The target was the two-component-system connector protein YcgZ from Pantoea.

Target sequence: MRDNNSELLEHFLNRMNLNDEDAAHALVVGVLVCELMRSGEAINRKTLCCKLVRQLELCQSMEEERTYYRTLRLLFGRQ

Starting antibody Fv, with heavy (HC) and light (LC) chains each numbered sequentially: VH: QVQLQQSGGGLVQPGGSMKIFCAASGFTFSDYWMDWVRQSPEKGLEWVAEIELKDDKYETYYAESVKGRFTITRDDSKSRMSLQMNSLRAEDTGIYYCSGRTLSSSYWGQGTTVTVSS VL: DIQLTQTPLSLPVSLGDQASISCRSSQSSLDDLLRLLLHWYLQKPGQSPKLLIYKASNRASGVPDRFSGSGSGTDFTLKISSVEAEDLGVYFCSQILPHRTFGGGTKLEIK

Folding the sequences together gives this model.
Amino acid sequence: MRDNNSELLEHFLNRMNLNDEDAAHALVVGVLVCELMRSGEAINRKTLCCKLVRQLELCQSMEEERTYYRTLRLLFGRQ
Amino acid sequence: QVQLQQSGGGLVQPGGSMKIFCAASGFTFSDYWMDWVRQSPEKGLEWVAEIELKDDKYETYYAESVKGRFTITRDDSKSRMSLQMNSLRAEDTGIYYCSGRTLSSSYWGQGTTVTVSS
Amino acid sequence: DIQLTQTPLSLPVSLGDQASISCRSSQSSLDDLLRLLLHWYLQKPGQSPKLLIYKASNRASGVPDRFSGSGSGTDFTLKISSVEAEDLGVYFCSQILPHRTFGGGTKLEIK
């Protein structure tokens, strides 16, 4: 069961031409979008950034913190 | 003890080239975003360039004023970073700091003076 | 992108005074984002900048509790409850989205 889920994720990532870092960002955004949908809130850059700020406040590791920060930079457009 | 030791710098003519270096010790260099920041009386502290982590594929970013002329590189195996500066201009004159950061920490080198003058 | 404006540019004090330094962002942050990305540095004469406060209100290691940071949105403040001689120098606010920018600095000096 765990191996089947891992195989599906790997297949999807390969089909979309995504690496592990891209997958981490996509997972964070995807989870936050699902939260917004369940609460009936609008889905946009502002509401996603608001949720990320909360995750940065609640994070428990430096690796988790770096992932949220990198996701924020993606949403803001680096360059 | 955390240390960012800088080397290089000095006097160079306009249009010339120079490379400056930064060597890290006392912390896990590969976990830190690395930047160059310069300081001048006219502009204060000015971000110059950034190089990201291995997990970010070592992506680089540059201030508009130096883009195309400067190249930042890092070598995590040697805990070192460098800045190659080409086509130097008088306005590039200043004290150049290497700096490493996370969201909760920031370390700075001692500074290296770059003077662009004829 | 984000410009940081510090006031005052120069802050003359007597030892033991309370000091307050302001940093304002040019761009309205999305909710409370900048609070988590705003840092304060102290540059003492002849030295490089050293981290003083991170994420608007957290003191870096070894920083005395007379230093405090606060603020949200676009307005942030650094306070020194009782200035000591070792506190003299230039204070900078900084943010890191998408890349580092710095305020113009506030020179804390003796009257």

All structures and binding outcomes here were predictions from computer-built interfaces, not measurements.

If HC E50V and LC L33K/L97Y were made together, the Fv was predicted to bind far worse. HC E50 in CDR-H2 had formed a salt bridge with target R73, LC L33 in CDR-L1 had rested on target V53, L72 and F76, and LC L97 in CDR-L3 had lain against target R73 and F76. The candidate could not be placed reliably. Losing a charge pair and pushing lysine into a greasy patch were both plausible causes. The starting design remained the current lead.

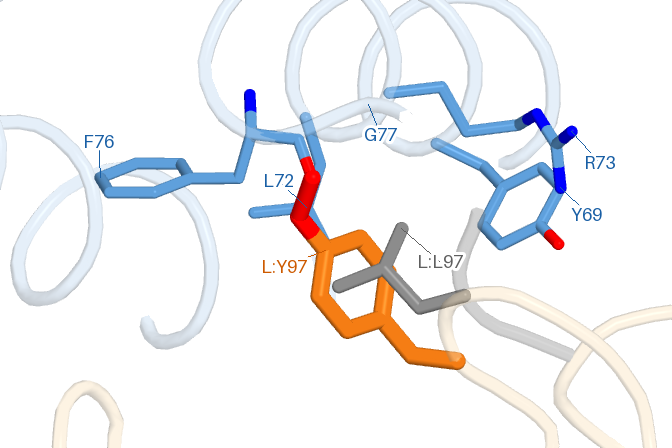
LC L97Y near target L72, R73 and F76, with the old side chain gray, the new one orange and target residues blue. Only one of the repeated predictions is pictured each time, with dashes for its possible hydrogen bonds; only those that persist from model to model count as bonds in the text.

When LC D31E/H99N went in, predicted affinity held about level. Neither original residue had a persistent partner. The longer LC E31 reached target C50 from CDR-L1, LC N99 in CDR-L3 hydrogen-bonded to target R78, and HC E50 also paired with that arginine. These additions may have only repaid the cost of taking polar groups out of water. Neither mutation was kept.

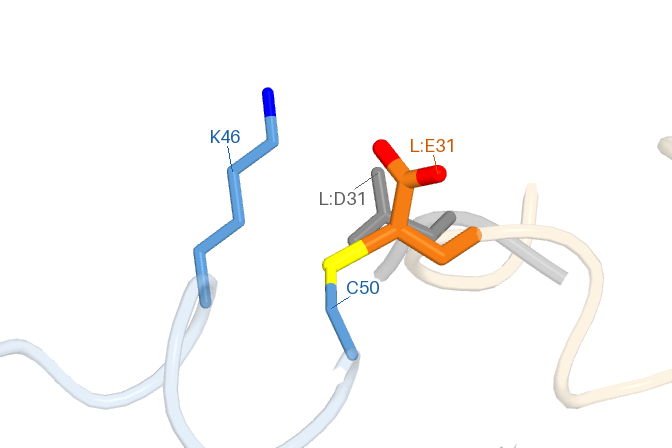
LC D31E beside target K46 and C50.

The verdict on LC S29F/D32N/P98G was stabilizing for predicted binding, and it became the current lead. In CDR-L1, LC F29 only grazed target R45 and K46, while LC N32 brushed target V53 as the aspartate had. In CDR-L3, LC G98 kept the proline's backbone hydrogen bond to target R73, and neighboring LC L97 gained its own while leaving target F76. HC L103 also reached target L56, and LC L33 reached target C49. Glycine may have let the loop settle better, but its contribution was not isolated.

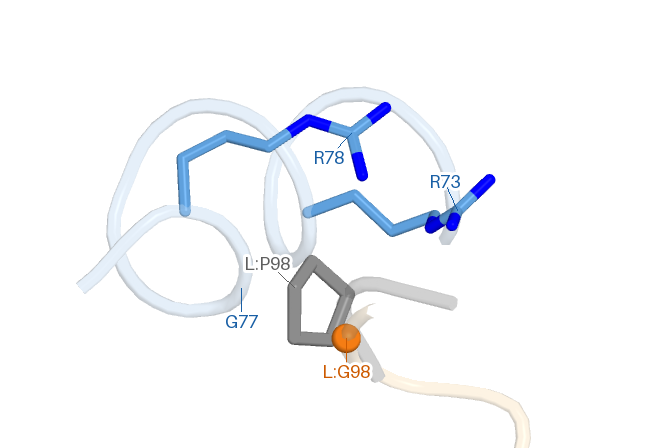
LC P98G with target R73, G77 and R78.

The predicted effect of HC D56N on affinity was beneficial, and it was carried forward. This CDR-H2 residue gave up its salt bridge to target R70 but still lay against it, while HC E52 switched from target R73 to R70. In the starting design, the aspartate had also sat near target E21. A neutral amide probably eased the crowding of negative charges while preserving the shape.

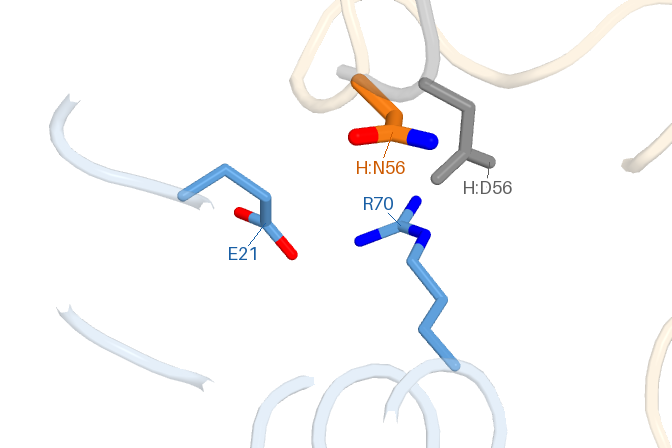
HC D56N with target E21 and R70.

With HC E52Y and LC N32K, modelled affinity fell sharply, and the pair was dropped. HC E52 had been paired with target R70, whereas LC N32 had only skimmed target V53. No dependable complex emerged, so the new contacts were unknown. Removing an acid and adding a base may both have suited this arginine-rich surface poorly.

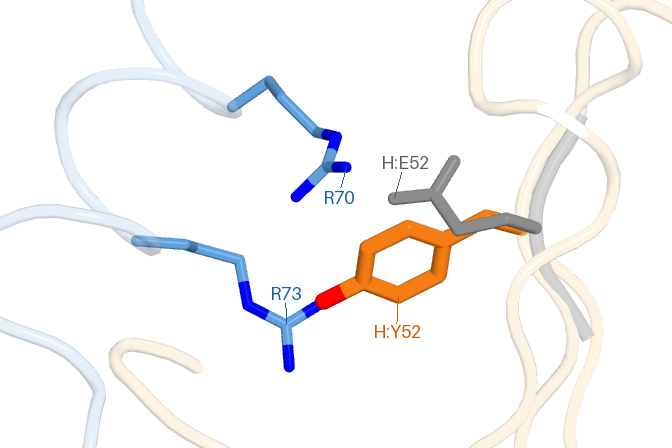
HC E52Y near target R70 and R73.

If HC N56D/R101P and LC L37D were introduced, binding was expected to be far worse than the current lead's. Besides restoring the acid beside target R70, this candidate replaced two partners of target Y69: HC R101 in CDR-H3, which had hydrogen-bonded to it, and LC L37 in CDR-L1, which had packed against it. No trustworthy arrangement was found. Proline could have distorted its loop, and aspartate was a poor chemical match for an aromatic ring.

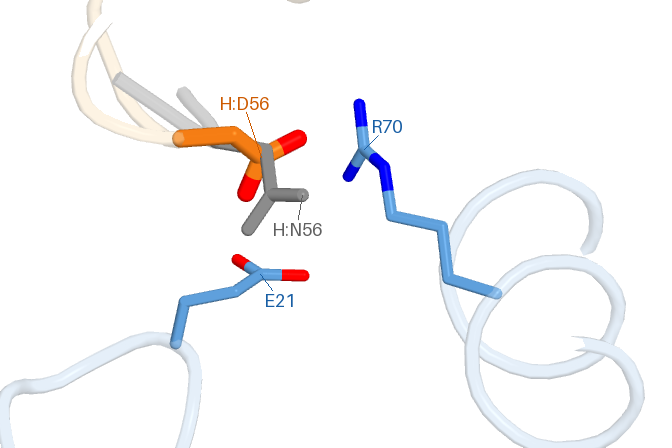
HC N56D near target E21 and R70, with the candidate overlaid on the earlier design's pose.

When HC E52Y was combined with LC F29L/G98E, predicted affinity dropped steeply. HC Y52 lay against target R70 and hydrogen-bonded to target R73, but the salt bridges from HC E52 and HC D55 to target R70 disappeared. LC L29 gained packing on target C49 and F76, while LC E98 traded the backbone bond to target R73 for contact with target F76. The gains, including HC E59 pairing with target R70, apparently did not cover the losses, and nothing was kept.

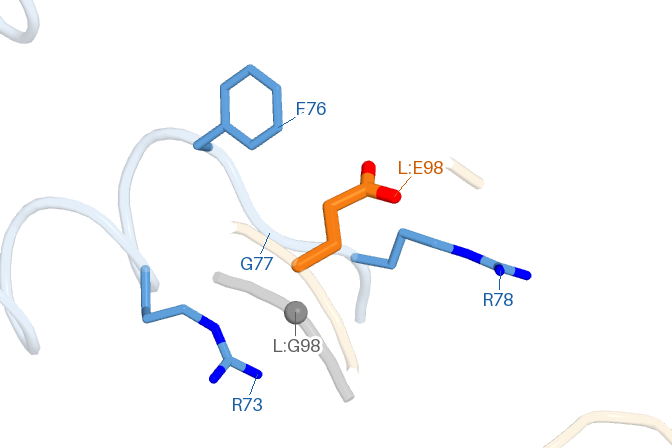
LC G98E among target R73, F76, G77 and R78.

LC D31S/L33I was judged stabilizing for modelled binding, and this candidate became the current lead. LC position 31 had no lasting target contact either way. LC I33 retained the leucine's contacts with target C49, V53 and L72 and added target F76, while LC L97 picked up target L72. The beta-branched side chain seemed to fit this hydrophobic patch better, although removing the aspartate could also have contributed.

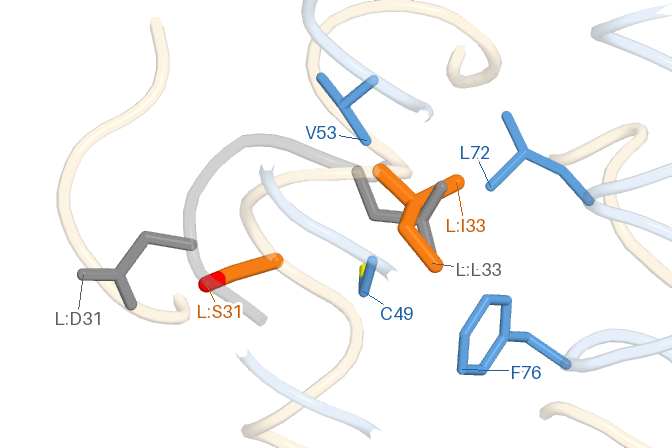
LC D31S/L33I with target C49, V53, L72 and F76.

The expected effect of HC E52W plus LC N32M on affinity was strongly detrimental. Tryptophan spread across target Y69, R70 and R73, and methionine turned light touches on target C50 and V53 into real packing. However, HC positions 52 and 55 lost their salt bridges to target R70, and LC G98 lost its backbone bond to target R73. The added bulk appeared to disrupt a more valuable polar network, and the current lead stayed.

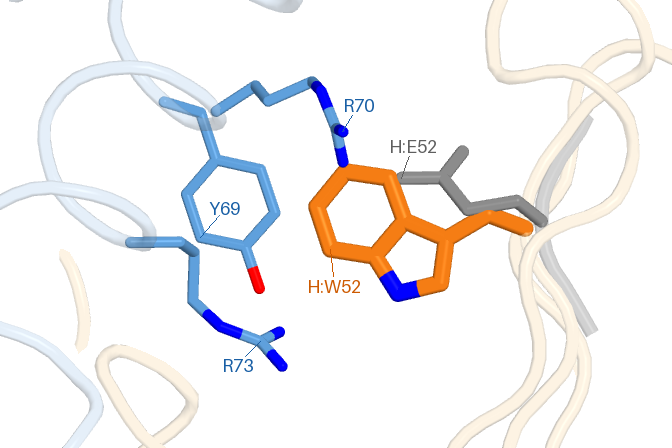
HC E52W beside target Y69, R70 and R73.

With HC R101K alone, predicted affinity fell a long way. Lysine kept the positive charge close to target R73 but lost the hydrogen bond to target Y69. That suggested the reach and geometry of arginine's guanidinium group mattered enough to outweigh the nearby repulsion, so even this conservative swap was costly. Arginine was retained.

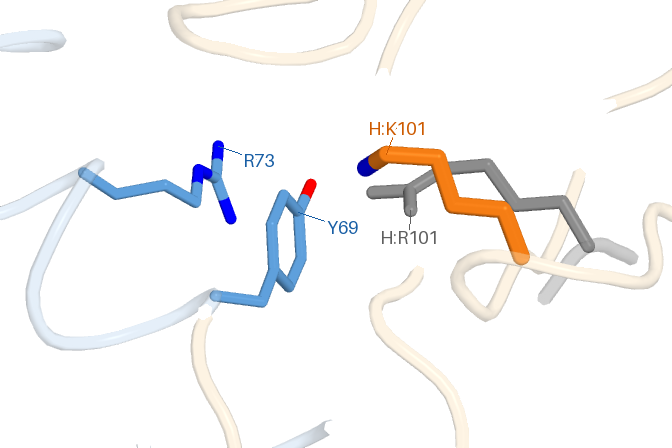
HC R101K with target Y69 and R73.

If HC E52P and LC L97I were made, the Fv was predicted to bind much worse. Proline abandoned the salt bridge to target R70 and found no other stable contact. LC I97 kept the backbone bond to target R73 and contact with target F76, but lost the leucine's packing on target L72, R73 and G77. The backbone bond from LC G98 also went. Either mutation could have done the damage, and both were discarded.

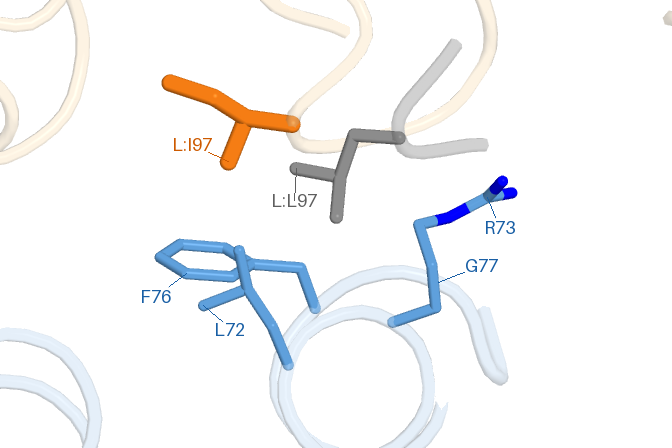
LC L97I with target L72, R73, F76 and G77.

When LC N32L was put in, computed affinity was essentially unchanged. Asparagine had only brushed target C50 and V53, and leucine leaned on target K46 instead. This position seemed peripheral enough that extra hydrophobic contact bought little, so the current lead kept asparagine.

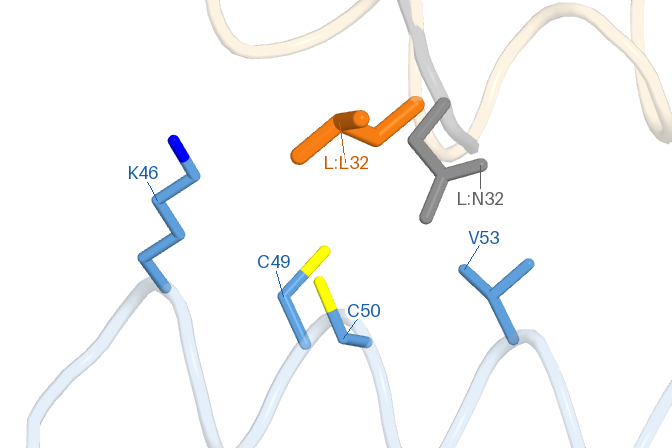
LC N32L near target K46, C49, C50 and V53.

HC L103Y came out as heavily destabilizing for predicted binding and was rejected. Tyrosine touched the same target residues as the CDR-H3 leucine, namely L56, E65 and Y69, so its own contacts did not explain the drop. Elsewhere, LC I33 lost target L72 and F76, and HC N56 lost target R70. The larger ring may have shifted the Fv enough to loosen those other sites.

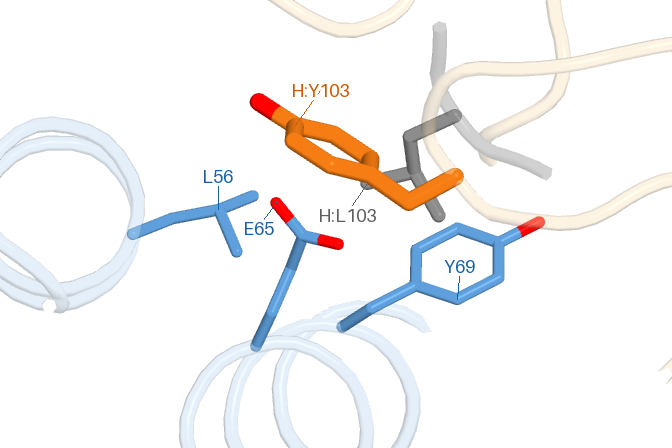
HC L103Y against target L56, E65 and Y69.

No real effect on affinity was predicted for HC E52D. The shorter acid still formed the salt bridge to target R70. Alongside the tyrosine, tryptophan and proline candidates, this suggested that charge mattered more than exact length here, although those all carried other mutations. Glutamate stayed in the current lead.

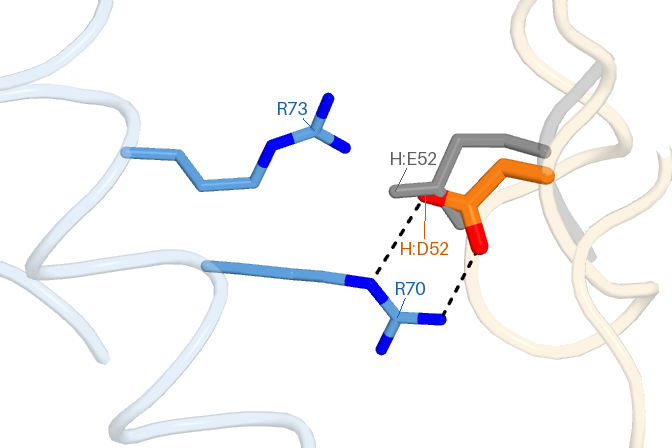
HC E52D with target R70 and R73.

With HC L53H and LC L36Q, modelled affinity fell. Histidine in CDR-H2 preserved the leucine's packing on target R66 and added a hydrogen bond to it. Glutamine in CDR-L1 still met target V53 and E57 but lost target L56, and LC I33 slipped off target L72 and F76. Weaker hydrophobic packing probably outweighed the new bond, and neither mutation was adopted.

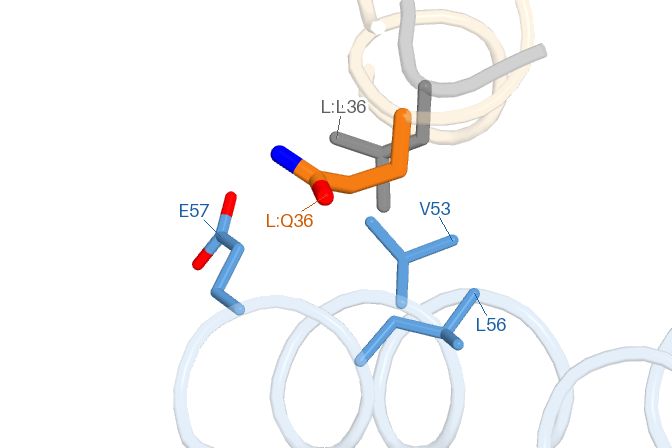
LC L36Q beside target V53, L56 and E57.

If LC I96W/L97F was introduced into CDR-L3, binding was expected to be far worse. Both positions kept their backbone hydrogen bonds, but LC W96 no longer packed on target Y69, and LC F97 held target L72 and F76 while losing packing on target R73 and G77. HC L103, LC I33 and LC L36 also shed hydrophobic contacts. The two rings together were probably too large for the space, and the current lead stood.

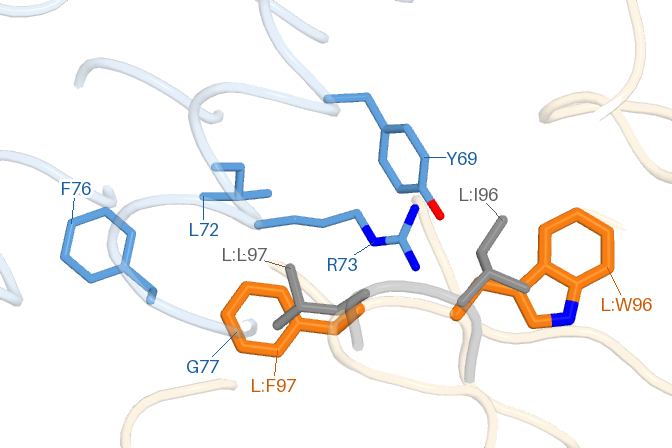
LC I96W/L97F with target Y69, L72, R73, F76 and G77.

When HC N56D was made on its own, predicted affinity declined. Aspartate regained its salt bridge to target R70, but HC E52 moved from that arginine to target R73, and HC D55 lost its pairing with target R66. This reversal supported the idea that another acid here competed with its neighbors instead of helping them. Asparagine was kept.

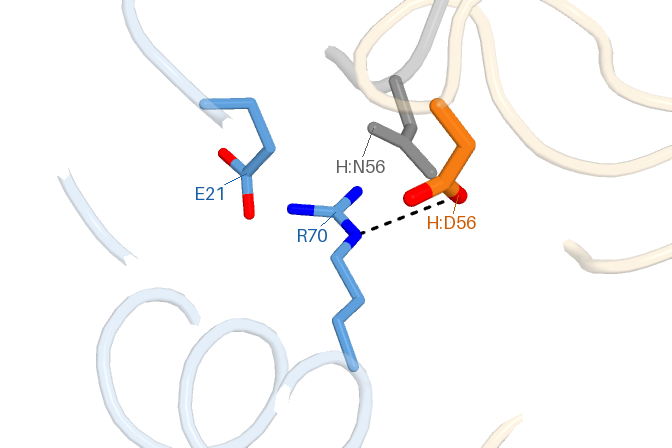
HC N56D beside target E21 and R70.

The verdict on LC I96V was roughly neutral for predicted binding. Valine preserved both the packing and the backbone hydrogen bond to target Y69, and added a backbone bond to target R73. Isoleucine's extra carbon appeared dispensable, but removing it offered no clear gain, so the mutation was not carried forward.

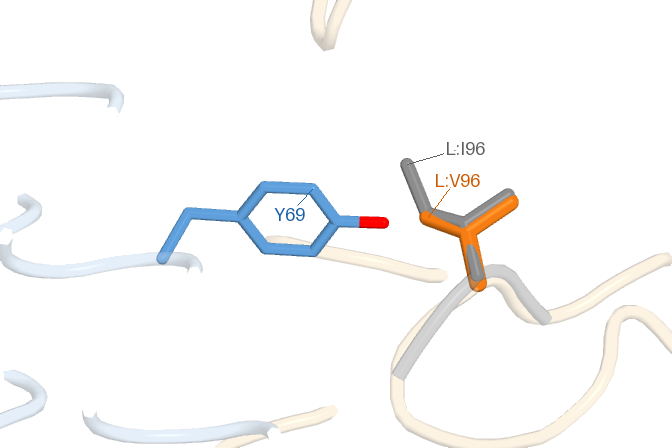
LC I96V next to target Y69.

The best design overall carried HC D56N and LC S29F/D31S/D32N/L33I/P98G. It was predicted to bind far better than the starting Fv, with moderate confidence in the modelled interface.

Final sequence: VH: QVQLQQSGGGLVQPGGSMKIFCAASGFTFSDYWMDWVRQSPEKGLEWVAEIELKDNKYETYYAESVKGRFTITRDDSKSRMSLQMNSLRAEDTGIYYCSGRTLSSSYWGQGTTVTVSS VL: DIQLTQTPLSLPVSLGDQASISCRSSQSFLSNILRLLLHWYLQKPGQSPKLLIYKASNRASGVPDRFSGSGSGTDFTLKISSVEAEDLGVYFCSQILGHRTFGGGTKLEIK

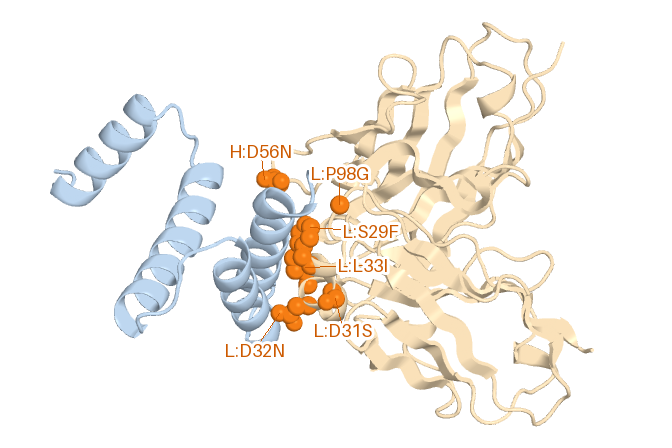
The whole final complex, with the target pale blue, the binder pale orange and side chains that differ from the start as orange spheres.

Taken together, the predictions favored aliphatic side chains on the target's hydrophobic helical surface. LC I33 and LC L97 shared target L72 and F76, LC L36 covered target V53 and L56, and HC L103, LC L37 and LC I96 surrounded target Y69, with valine about as good at LC 96. They also favored arginine at HC 101 for its hydrogen bond to target Y69, and a CDR-L3 backbone able to bond to target R73, with glycine at LC 98 in the best design.

Against the target's arginines, the predictions favored well-placed acids: HC E50 for target R73, glutamate or aspartate at HC 52 for target R70, and HC D55 for target R66 and R70, with neutral asparagine at HC 56. LC R35 and LC K55 paired with target E57 and E65, respectively, but were never varied.

The clearest things to avoid were lysine at HC 101, tyrosine at HC 103 and aspartate at HC 56. On the weaker evidence of combined mutations, the predictions also disfavored removing the acids at HC 50 or 52, putting aromatic rings at LC 96 and 97, and placing polar or charged side chains at LC 33, 36 or 37.